# Fitting a nanobody to a MarR-type domain

The target is a MarR-type helix-turn-helix domain protein from Novosphingobium.

Target sequence: MYEARRRRDTASPIKGLFGEPGWDILLDLFIARKTRTALQVSSVCAGAGLPSTTVLRWIARLEREGLIVRVADQEDARRRYVSLTAKGLRLTTSLLDAIGSIG

The binder is a nanobody, starting from this sequence: QVQLQESGGGLVQPGGSLRLSCAASGSASYIFLMGWYRQDPGKGRELVALISSLGRTLYAGSVKGRFTISRDNAKNTVYLEMSSLKPEDTAVYYCNALGQISVGGFKAFWGQGTQVTVSS

In silico complex, binder last:
Amino acid sequence: MYEARRRRDTASPIKGLFGEPGWDILLDLFIARKTRTALQVSSVCAGAGLPSTTVLRWIARLEREGLIVRVADQEDARRRYVSLTAKGLRLTTSLLDAIGSIG
Amino acid sequence: QVQLQESGGGLVQPGGSLRLSCAASGSASYIFLMGWYRQDPGKGRELVALISSLGRTLYAGSVKGRFTISRDNAKNTVYLEMSSLKPEDTAVYYCNALGQISVGGFKAFWGQGTQVTVSS
Repeated sequence: MYEARRRRDTASPIKGLFGEPGWDILLDLFIARKTRTALQVSSVCAGAGLPSTTVLRWIARLEREGLIVRVADQEDARRRYVSLTAKGLRLTTSLLDAIGSIG
Repeated sequence: QVQLQESGGGLVQPGGSLRLSCAASGSASYIFLMGWYRQDPGKGRELVALISSLGRTLYAGSVKGRFTISRDNAKNTVYLEMSSLKPEDTAVYYCNALGQISVGGFKAFWGQGTQVTVSS
């Protein structure tokens, strides 16, 4: 196994799905799903405390990994909603169960 | 390494109110999620409330409408405002935090617990 590949899988928060913005987004969507709240992309960006371009890059990355999905609002195509996929829900639930945060 | 310190527990009459606080200190690089759990003797811990770093909240059904969780990110502190307390709210309340301690390393941290007793 290459050291660079191994280090990239475990060492870099920019690279990993478990970096600060990635996990903030996933956990926010997890809570929104549990409360049956439709969450707009703009709401995720506003709550993150980071430049919108940075948050949008993480959203795109999470979508590419199959963890979230974006859907355009039928009434306004400029407005987009985000939600966890089944895979994203399983990942967040499994991690939180494994560390004891949710009983 | 994150250390959590709860305060604000005590004895209160039914219908009363309490405010719990939990301050996080230490060397965690980021705290994603904070919350409160409670435990009766001989039972497992149950979720009371969670709050994400983005401010989104989740409550157990038994406390929704009576308890309010809030978070001061600048102070790394989470609060639980408890009102309309009932005898069944009697428990040890534990603060919990999910934090990143290193690149790729995540850990749940727990406080020592604070007793809340709702009794005549």

The site is mostly helical. On the target, acidic Glu20, Asp24 and Asp28 lie among hydrophobic Trp23, Leu27 and Ile31, with further surface around Gly47 and Ile99. Both chains are numbered sequentially, not by an antibody scheme.

All structures and binding effects here are computed predictions, not measurements. Each step is compared with the parent sequence, meaning the best design so far, and its substitutions, always in the binder, carry forward only if they improve on it.

## The CDR loops along the acidic helix

Do S53N and R56H make this a weaker binder? They are predicted to leave it about equivalent, so the parent stays. In CDR2, Asn53 keeps serine's hydrogen bond to target Asp24. His56 trades arginine's salt bridge with target Asp28 for a hydrogen bond and loses contact with Ala32. As the pose shifts, binder Ser52 also bonds to Asp28, perhaps compensating.

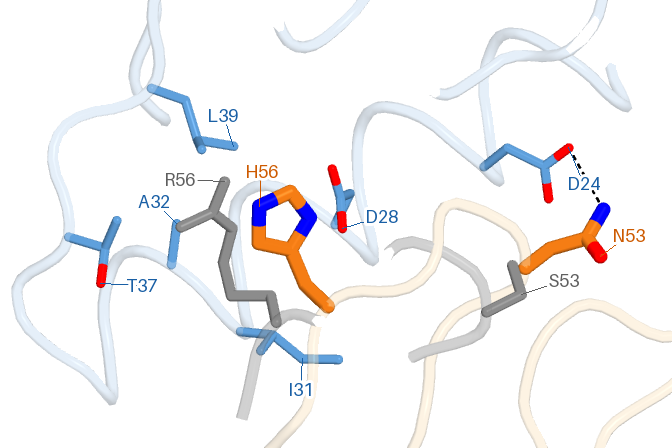
S53N and R56H near target Asp24, Asp28 and Ile31, with old side chains gray, new ones orange and target residues blue. Throughout, dashed lines are the polar contacts of just the one model drawn; a bond that most other predictions lack is treated as absent in the text.

Are L33R and A108Q expected to enhance or reduce affinity? They are expected to reduce it, and the binder cannot be placed reliably. In the parent, CDR1 Leu33 grazes target Leu27, Ile31 and Leu96, while CDR3 Ala108 rests against target Ile99. Either polar replacement may suit these greasy surroundings poorly.

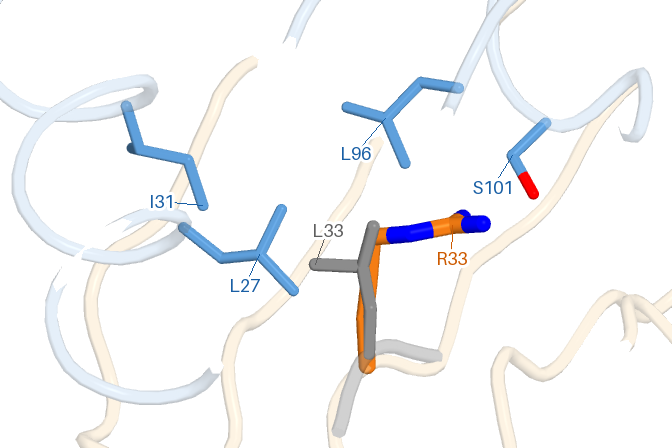
L33R near target Leu27, Ile31 and Leu96, with the variant laid onto the parent's pose.

What would Y30D do to binding strength? The prediction is that it weakens it, leaving no dependable pose. Binder Tyr30 lies against target Glu20 and Asp24 and hydrogen-bonds to the latter. Aspartate removes the ring and brings a negative charge toward two others, so repulsion is a likely cause.

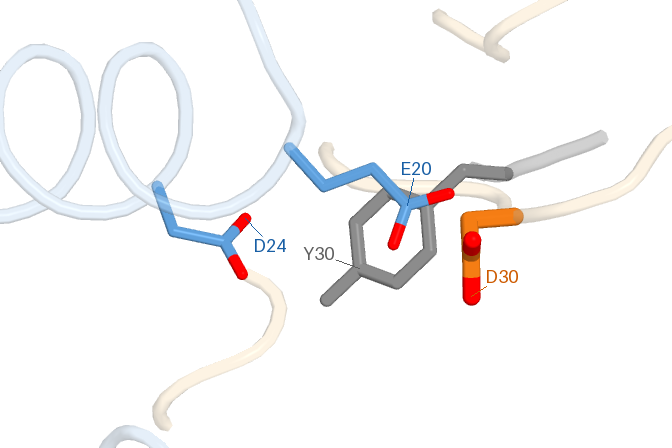
Y30D beside target Glu20 and Asp24.

Could Y30F with R56K weaken the interaction? Yes, it is predicted to, and the pose becomes uncertain. Phenylalanine lacks the hydroxyl that can bond to target Asp24. Lysine keeps its charge but lacks the flat guanidinium of binder Arg56, a residue that pairs with target Asp28 and spans Ile31, Ala32 and Leu39. Either loss could matter.

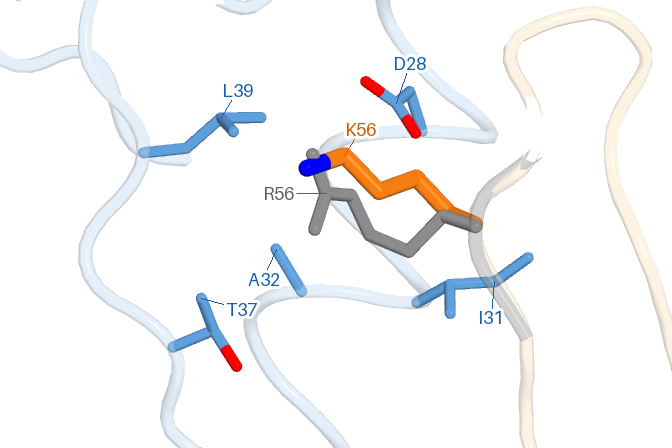
R56K near target Asp28, Ile31 and Leu39, with the variant laid onto the parent's pose.

Would you expect Y30A and N96K to destabilise the complex? Yes, the prediction is a less stable complex with no clear arrangement. Alanine offers neither the ring nor the hydrogen bond that Tyr30 gives target Asp24. CDR3 Asn96 only brushes target Ser101, and the part played by its replacement cannot be separated.

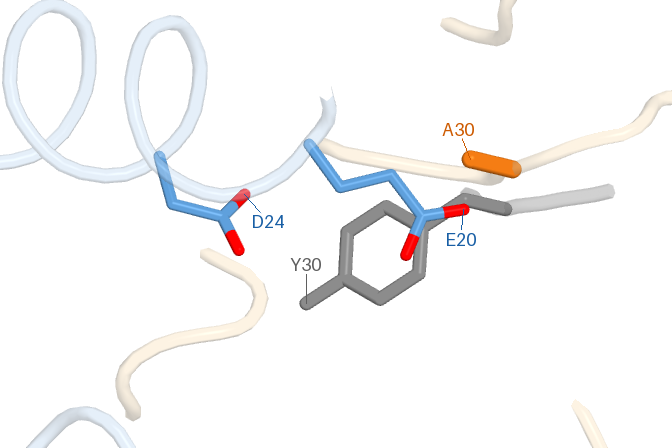
Y30A beside target Glu20 and Asp24.

Does the binder bind better with F32Q and S52L? No, it is predicted to bind worse, without a trustworthy pose. CDR1 Phe32 covers target Glu20, Trp23, Asp24 and Leu27, a broad surface that flexible glutamine may struggle to match. Leucine could also crowd the spot where binder Ser52 just reaches target Asp28 and Ile31.

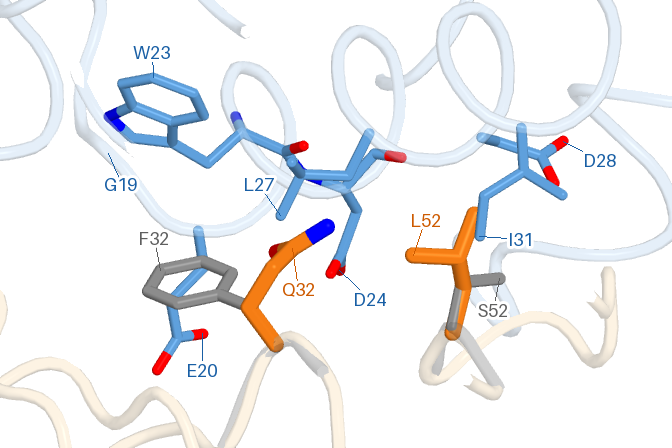
F32Q and S52L near target Trp23, Leu27 and Asp28, with the variant laid onto the parent's pose.

Do L33Q and Q100H make a weaker binder? Yes, a weaker one is predicted, with its position unresolved. Binder Leu33 has only light hydrophobic contacts, and CDR3 Gln100 scarcely meets target Glu20, so the contacts explain little. Polarity at position 33 may be unwelcome, though again it is not tested alone.

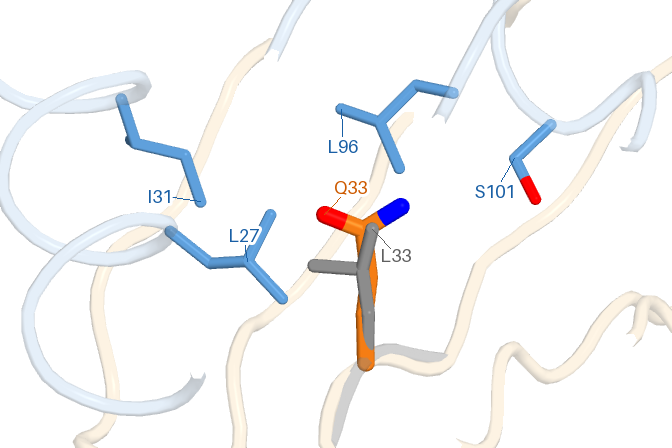
L33Q near target Leu27, Ile31 and Leu96, with the variant laid onto the parent's pose.

Should L54I with L58F raise or lower affinity? It is expected to lower it, and no reliable pose emerges. In CDR2, Leu54 sits against target Asp28 and Gly47, and Leu58 against target Lys34. Both replacements are hydrophobic, so shape, whether isoleucine's early branch or phenylalanine's bulk, is a plausible cause.

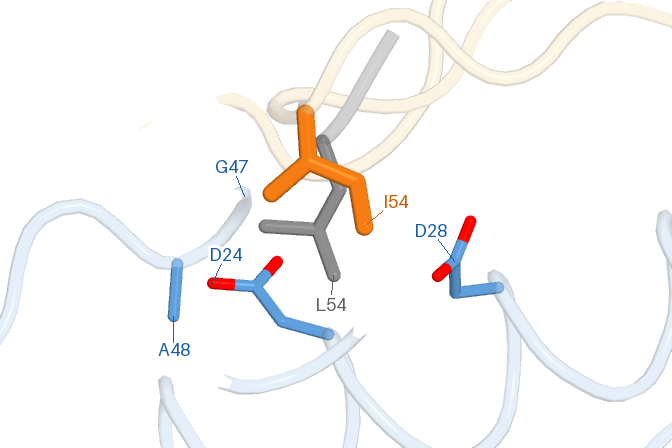
L54I near target Asp28, Gly47 and Ala48, with the variant laid onto the parent's pose.

What effect would R56Y and G104R have on binding? They are predicted to weaken it, leaving the placement in doubt. Tyrosine cannot reproduce binder Arg56's salt bridge with target Asp28. CDR3 Gly104 has no lasting target contact, but replacing it could alter the loop.

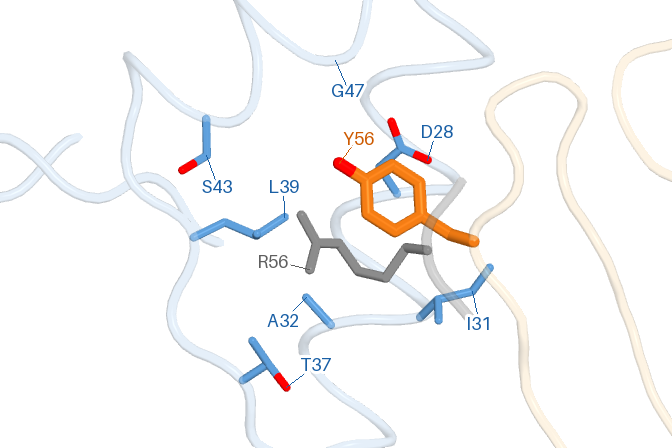
R56Y near target Asp28, Ile31 and Leu39.

## CDR1 and CDR3 around target Glu20 and Trp23

Could Y30H weaken the interaction? That is unlikely: it is predicted to strengthen it, and this design becomes the parent sequence. Like tyrosine, His30 lies against target Glu20 and Asp24 and hydrogen-bonds to Asp24. The pose shifts, and binder Ser52 gains a hydrogen bond to target Asp28. The smaller ring may let the binder settle better while still supplying a donor.

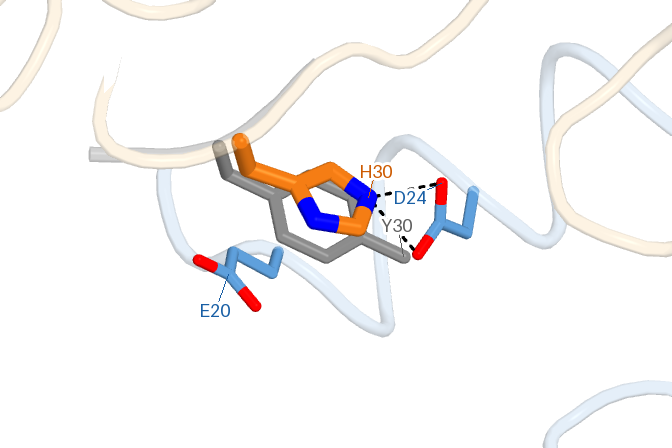
Y30H beside target Glu20 and Asp24.

Would F32H and Q100I destabilise the complex? No, predicted stability stays about the same, and neither is kept. Binder His32 retains phenylalanine's contacts with target Glu20, Trp23 and Leu27 and now hydrogen-bonds to Asp24. Binder Ile100 meets Glu20 more fully than glutamine does. A flat ring at position 32 seems adequate even when polar.

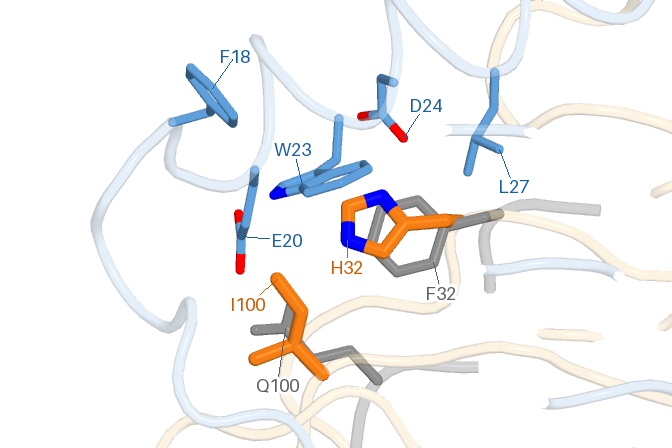
F32H and Q100I near target Glu20, Trp23 and Asp24.

Is binding better with G104Q and F106V? No, it is predicted to be about the same, so the parent stands. In CDR3, Gln104 reaches target Lys15, where glycine has no steady partner, and Val106 preserves phenylalanine's contact with target Trp23. That contact apparently does not need an aromatic ring.

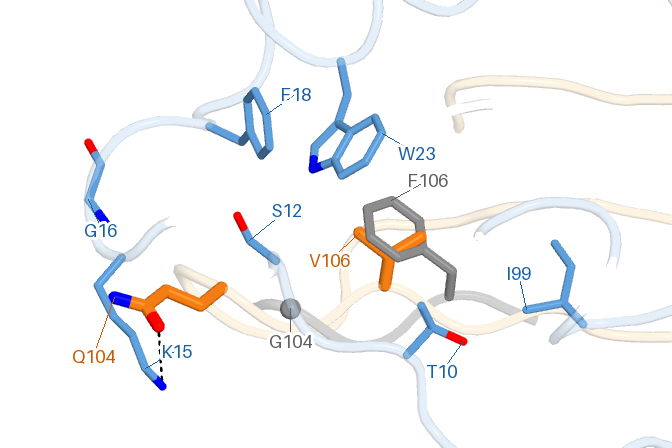
G104Q and F106V near target Lys15 and Trp23.

Do H30Y and F32V make the binder weaker? Yes, the prediction is weaker binding, in a shifted pose. Binder Tyr30 still bonds to target Asp24 but loses Glu20, and Val32 keeps only target Leu27 out of phenylalanine's partners. Lost coverage probably contributes, although undoing the favorable histidine could itself explain the decline.

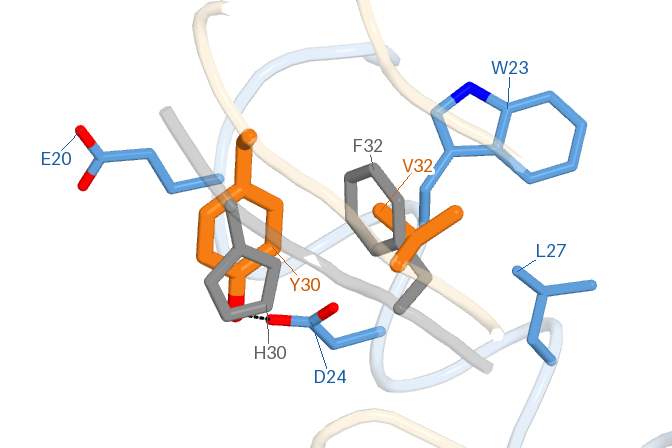
H30Y and F32V near target Glu20, Trp23, Asp24 and Leu27.

## CDR2 and the hydrophobic flanks

Are R56P and G104T expected to enhance or reduce affinity? They are expected to reduce it sharply, with no credible pose. Proline removes binder Arg56's salt bridge to target Asp28 and its reach across Ile31, Ala32 and Leu39, and constrains the backbone. Since position 104 accepts glutamine in an earlier step, proline is the likelier culprit, though this is not isolated.

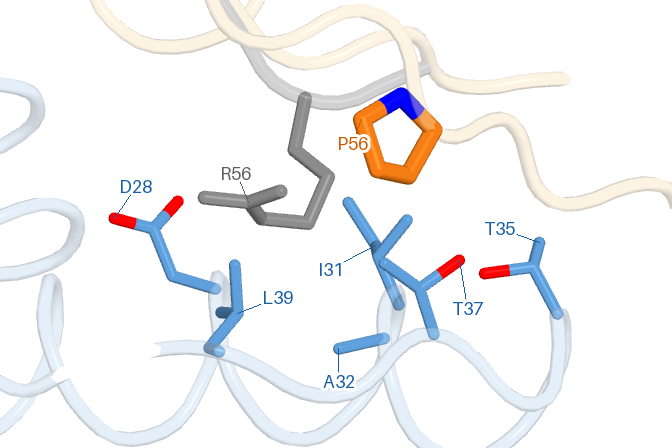
R56P near target Asp28, Ile31 and Leu39.

What would S52T and K107R do to binding? Probably nothing, according to the prediction, and the parent is retained. Binder Thr52 keeps serine's hydrogen bond to target Asp28, and both it and binder Leu58 now touch target Ile31, without evident benefit. Neither lysine nor arginine at CDR3 position 107 steadily engages the target.

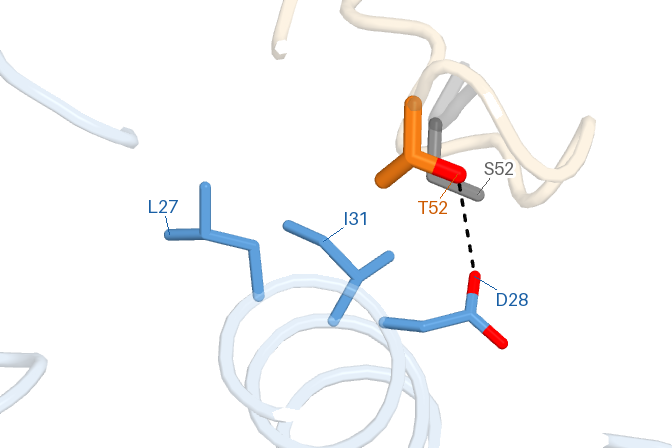
S52T near target Leu27, Asp28 and Ile31.

Could L54G with F106I weaken the interaction? On the contrary, it is predicted to strengthen it, and both enter the parent sequence. Binder Gly54 gives up leucine's contacts with target Asp28 and Ala48 and only skims Gly47. Binder Ile106 keeps target Trp23 and adds Leu95, while the shifted pose brings binder Trp110 against target Ile99. Better hydrophobic packing there may outweigh the loss, or glycine may relax CDR2.

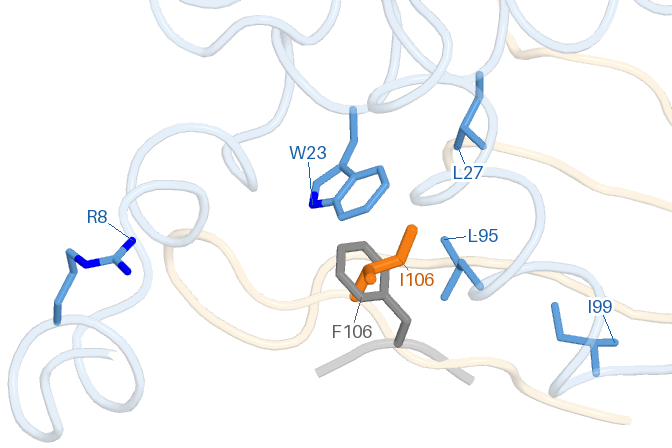
F106I near target Trp23, Leu95 and Ile99.

Would you expect L58K to destabilise the complex? Yes, it is predicted to do so severely, and the pose is no longer well defined. Binder Leu58 leans on target Lys34, whose side chain is partly hydrocarbon. Lysine probably replaces that nonpolar contact with repulsion between positive charges, despite the acidic residues elsewhere on this helix.

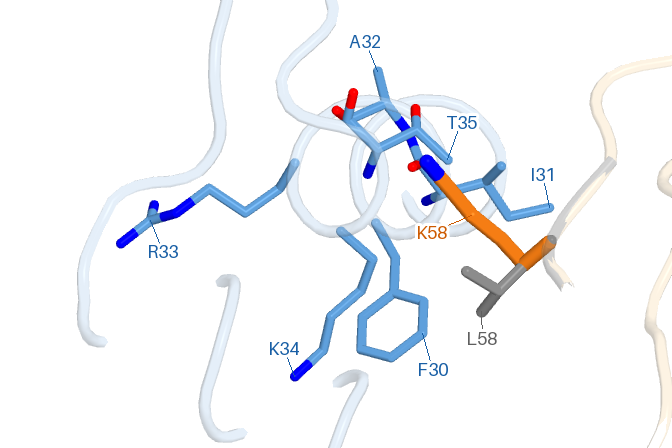
L58K near target Arg33, Lys34 and Thr35, with the variant laid onto the parent's pose.

Does the binder bind better with L33A and L98I? No, it is predicted to bind far worse. Binder Ala33 faintly touches only target Leu27, losing Ile31 and Leu96, and CDR3 Ile98 keeps target Ile99 but loses Leu95. The pose shifts and binder Arg56 leaves target Ala32. New contacts from binder Leu50 to target Ile31 and binder Trp110 to target Gly100 do not compensate, suggesting that one or both leucines help seat the binder.

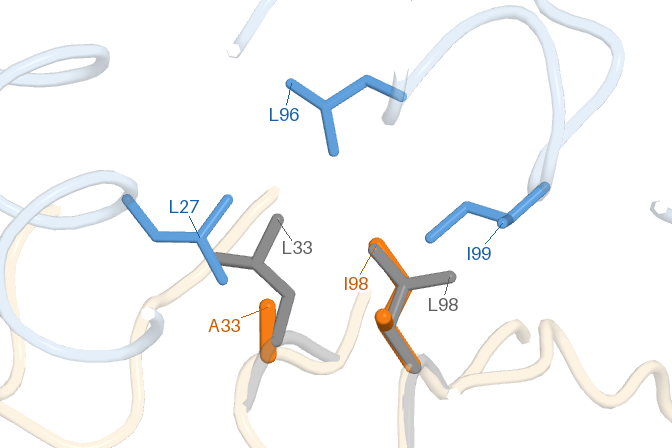
L33A and L98I near target Leu27, Leu96 and Ile99, with the old binder laid onto the new pose.

Do S53A and G54F make a weaker binder? No, a stronger one is predicted, and both are kept. Binder Ala53 forfeits serine's hydrogen bond to target Asp24, but Phe54 spreads over target Asp24, Ile25, Asp28, Val44, Gly47 and Ala48, space that glycine leaves empty. In the shifted pose, binder Ser52 presses against target Asp28 and binder Leu58 gains target Thr35, while binder Trp110 leaves target Ile99. The ring probably drives the gain, though it is not tested alone.

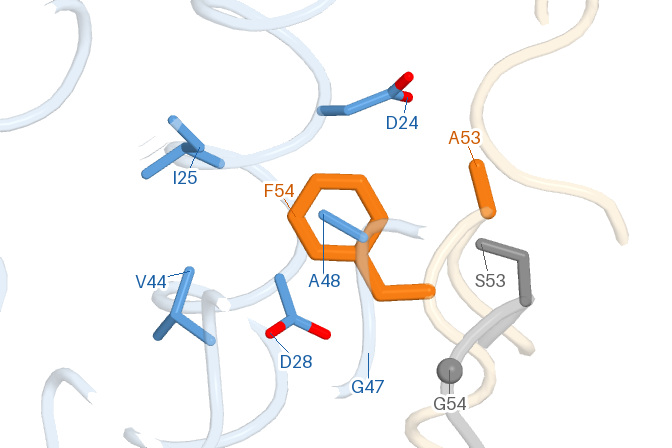
S53A and G54F near target Asp24, Ile25, Asp28, Val44, Gly47 and Ala48.

## The interface as a whole

The best design carries Y30H, S53A, L54F and F106I relative to the start. It is predicted to bind far better, with a confidently modelled interface.

Final sequence: QVQLQESGGGLVQPGGSLRLSCAASGSASHIFLMGWYRQDPGKGRELVALISAFGRTLYAGSVKGRFTISRDNAKNTVYLEMSSLKPEDTAVYYCNALGQISVGGIKAFWGQGTQVTVSS

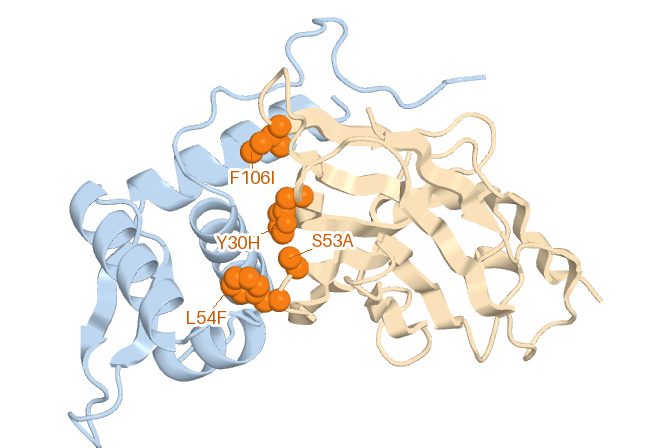
The final complex, with the target pale blue, the binder pale orange and side chains that differ from the start as orange spheres.

Along the target's acidic stretch, the predictions favor rings and hydrogen-bond donors. Binder position 30 does best with histidine beside target Glu20 and Asp24. Position 32 suits a flat ring over target Trp23 and Leu27. Target Asp28 is well served by a small hydroxyl side chain at binder position 52 and arginine at 56, although histidine there holds level when paired with S53N.

Around that polar center, the predictions favor well-fitted hydrophobic side chains in the binder: phenylalanine at 54, alongside Ala53, toward target Val44 and Gly47; isoleucine at 106 against target Trp23; leucine at 33 by target Leu27 and Ile31; leucine at 58 by target Lys34; and Leu98 and Ala108 against target Ile99.

The clearest things to avoid are a negative charge at binder position 30 and a positive one at 58. Paired substitutions also caution against proline at 56, losing the ring at 32, and making position 33 polar or small.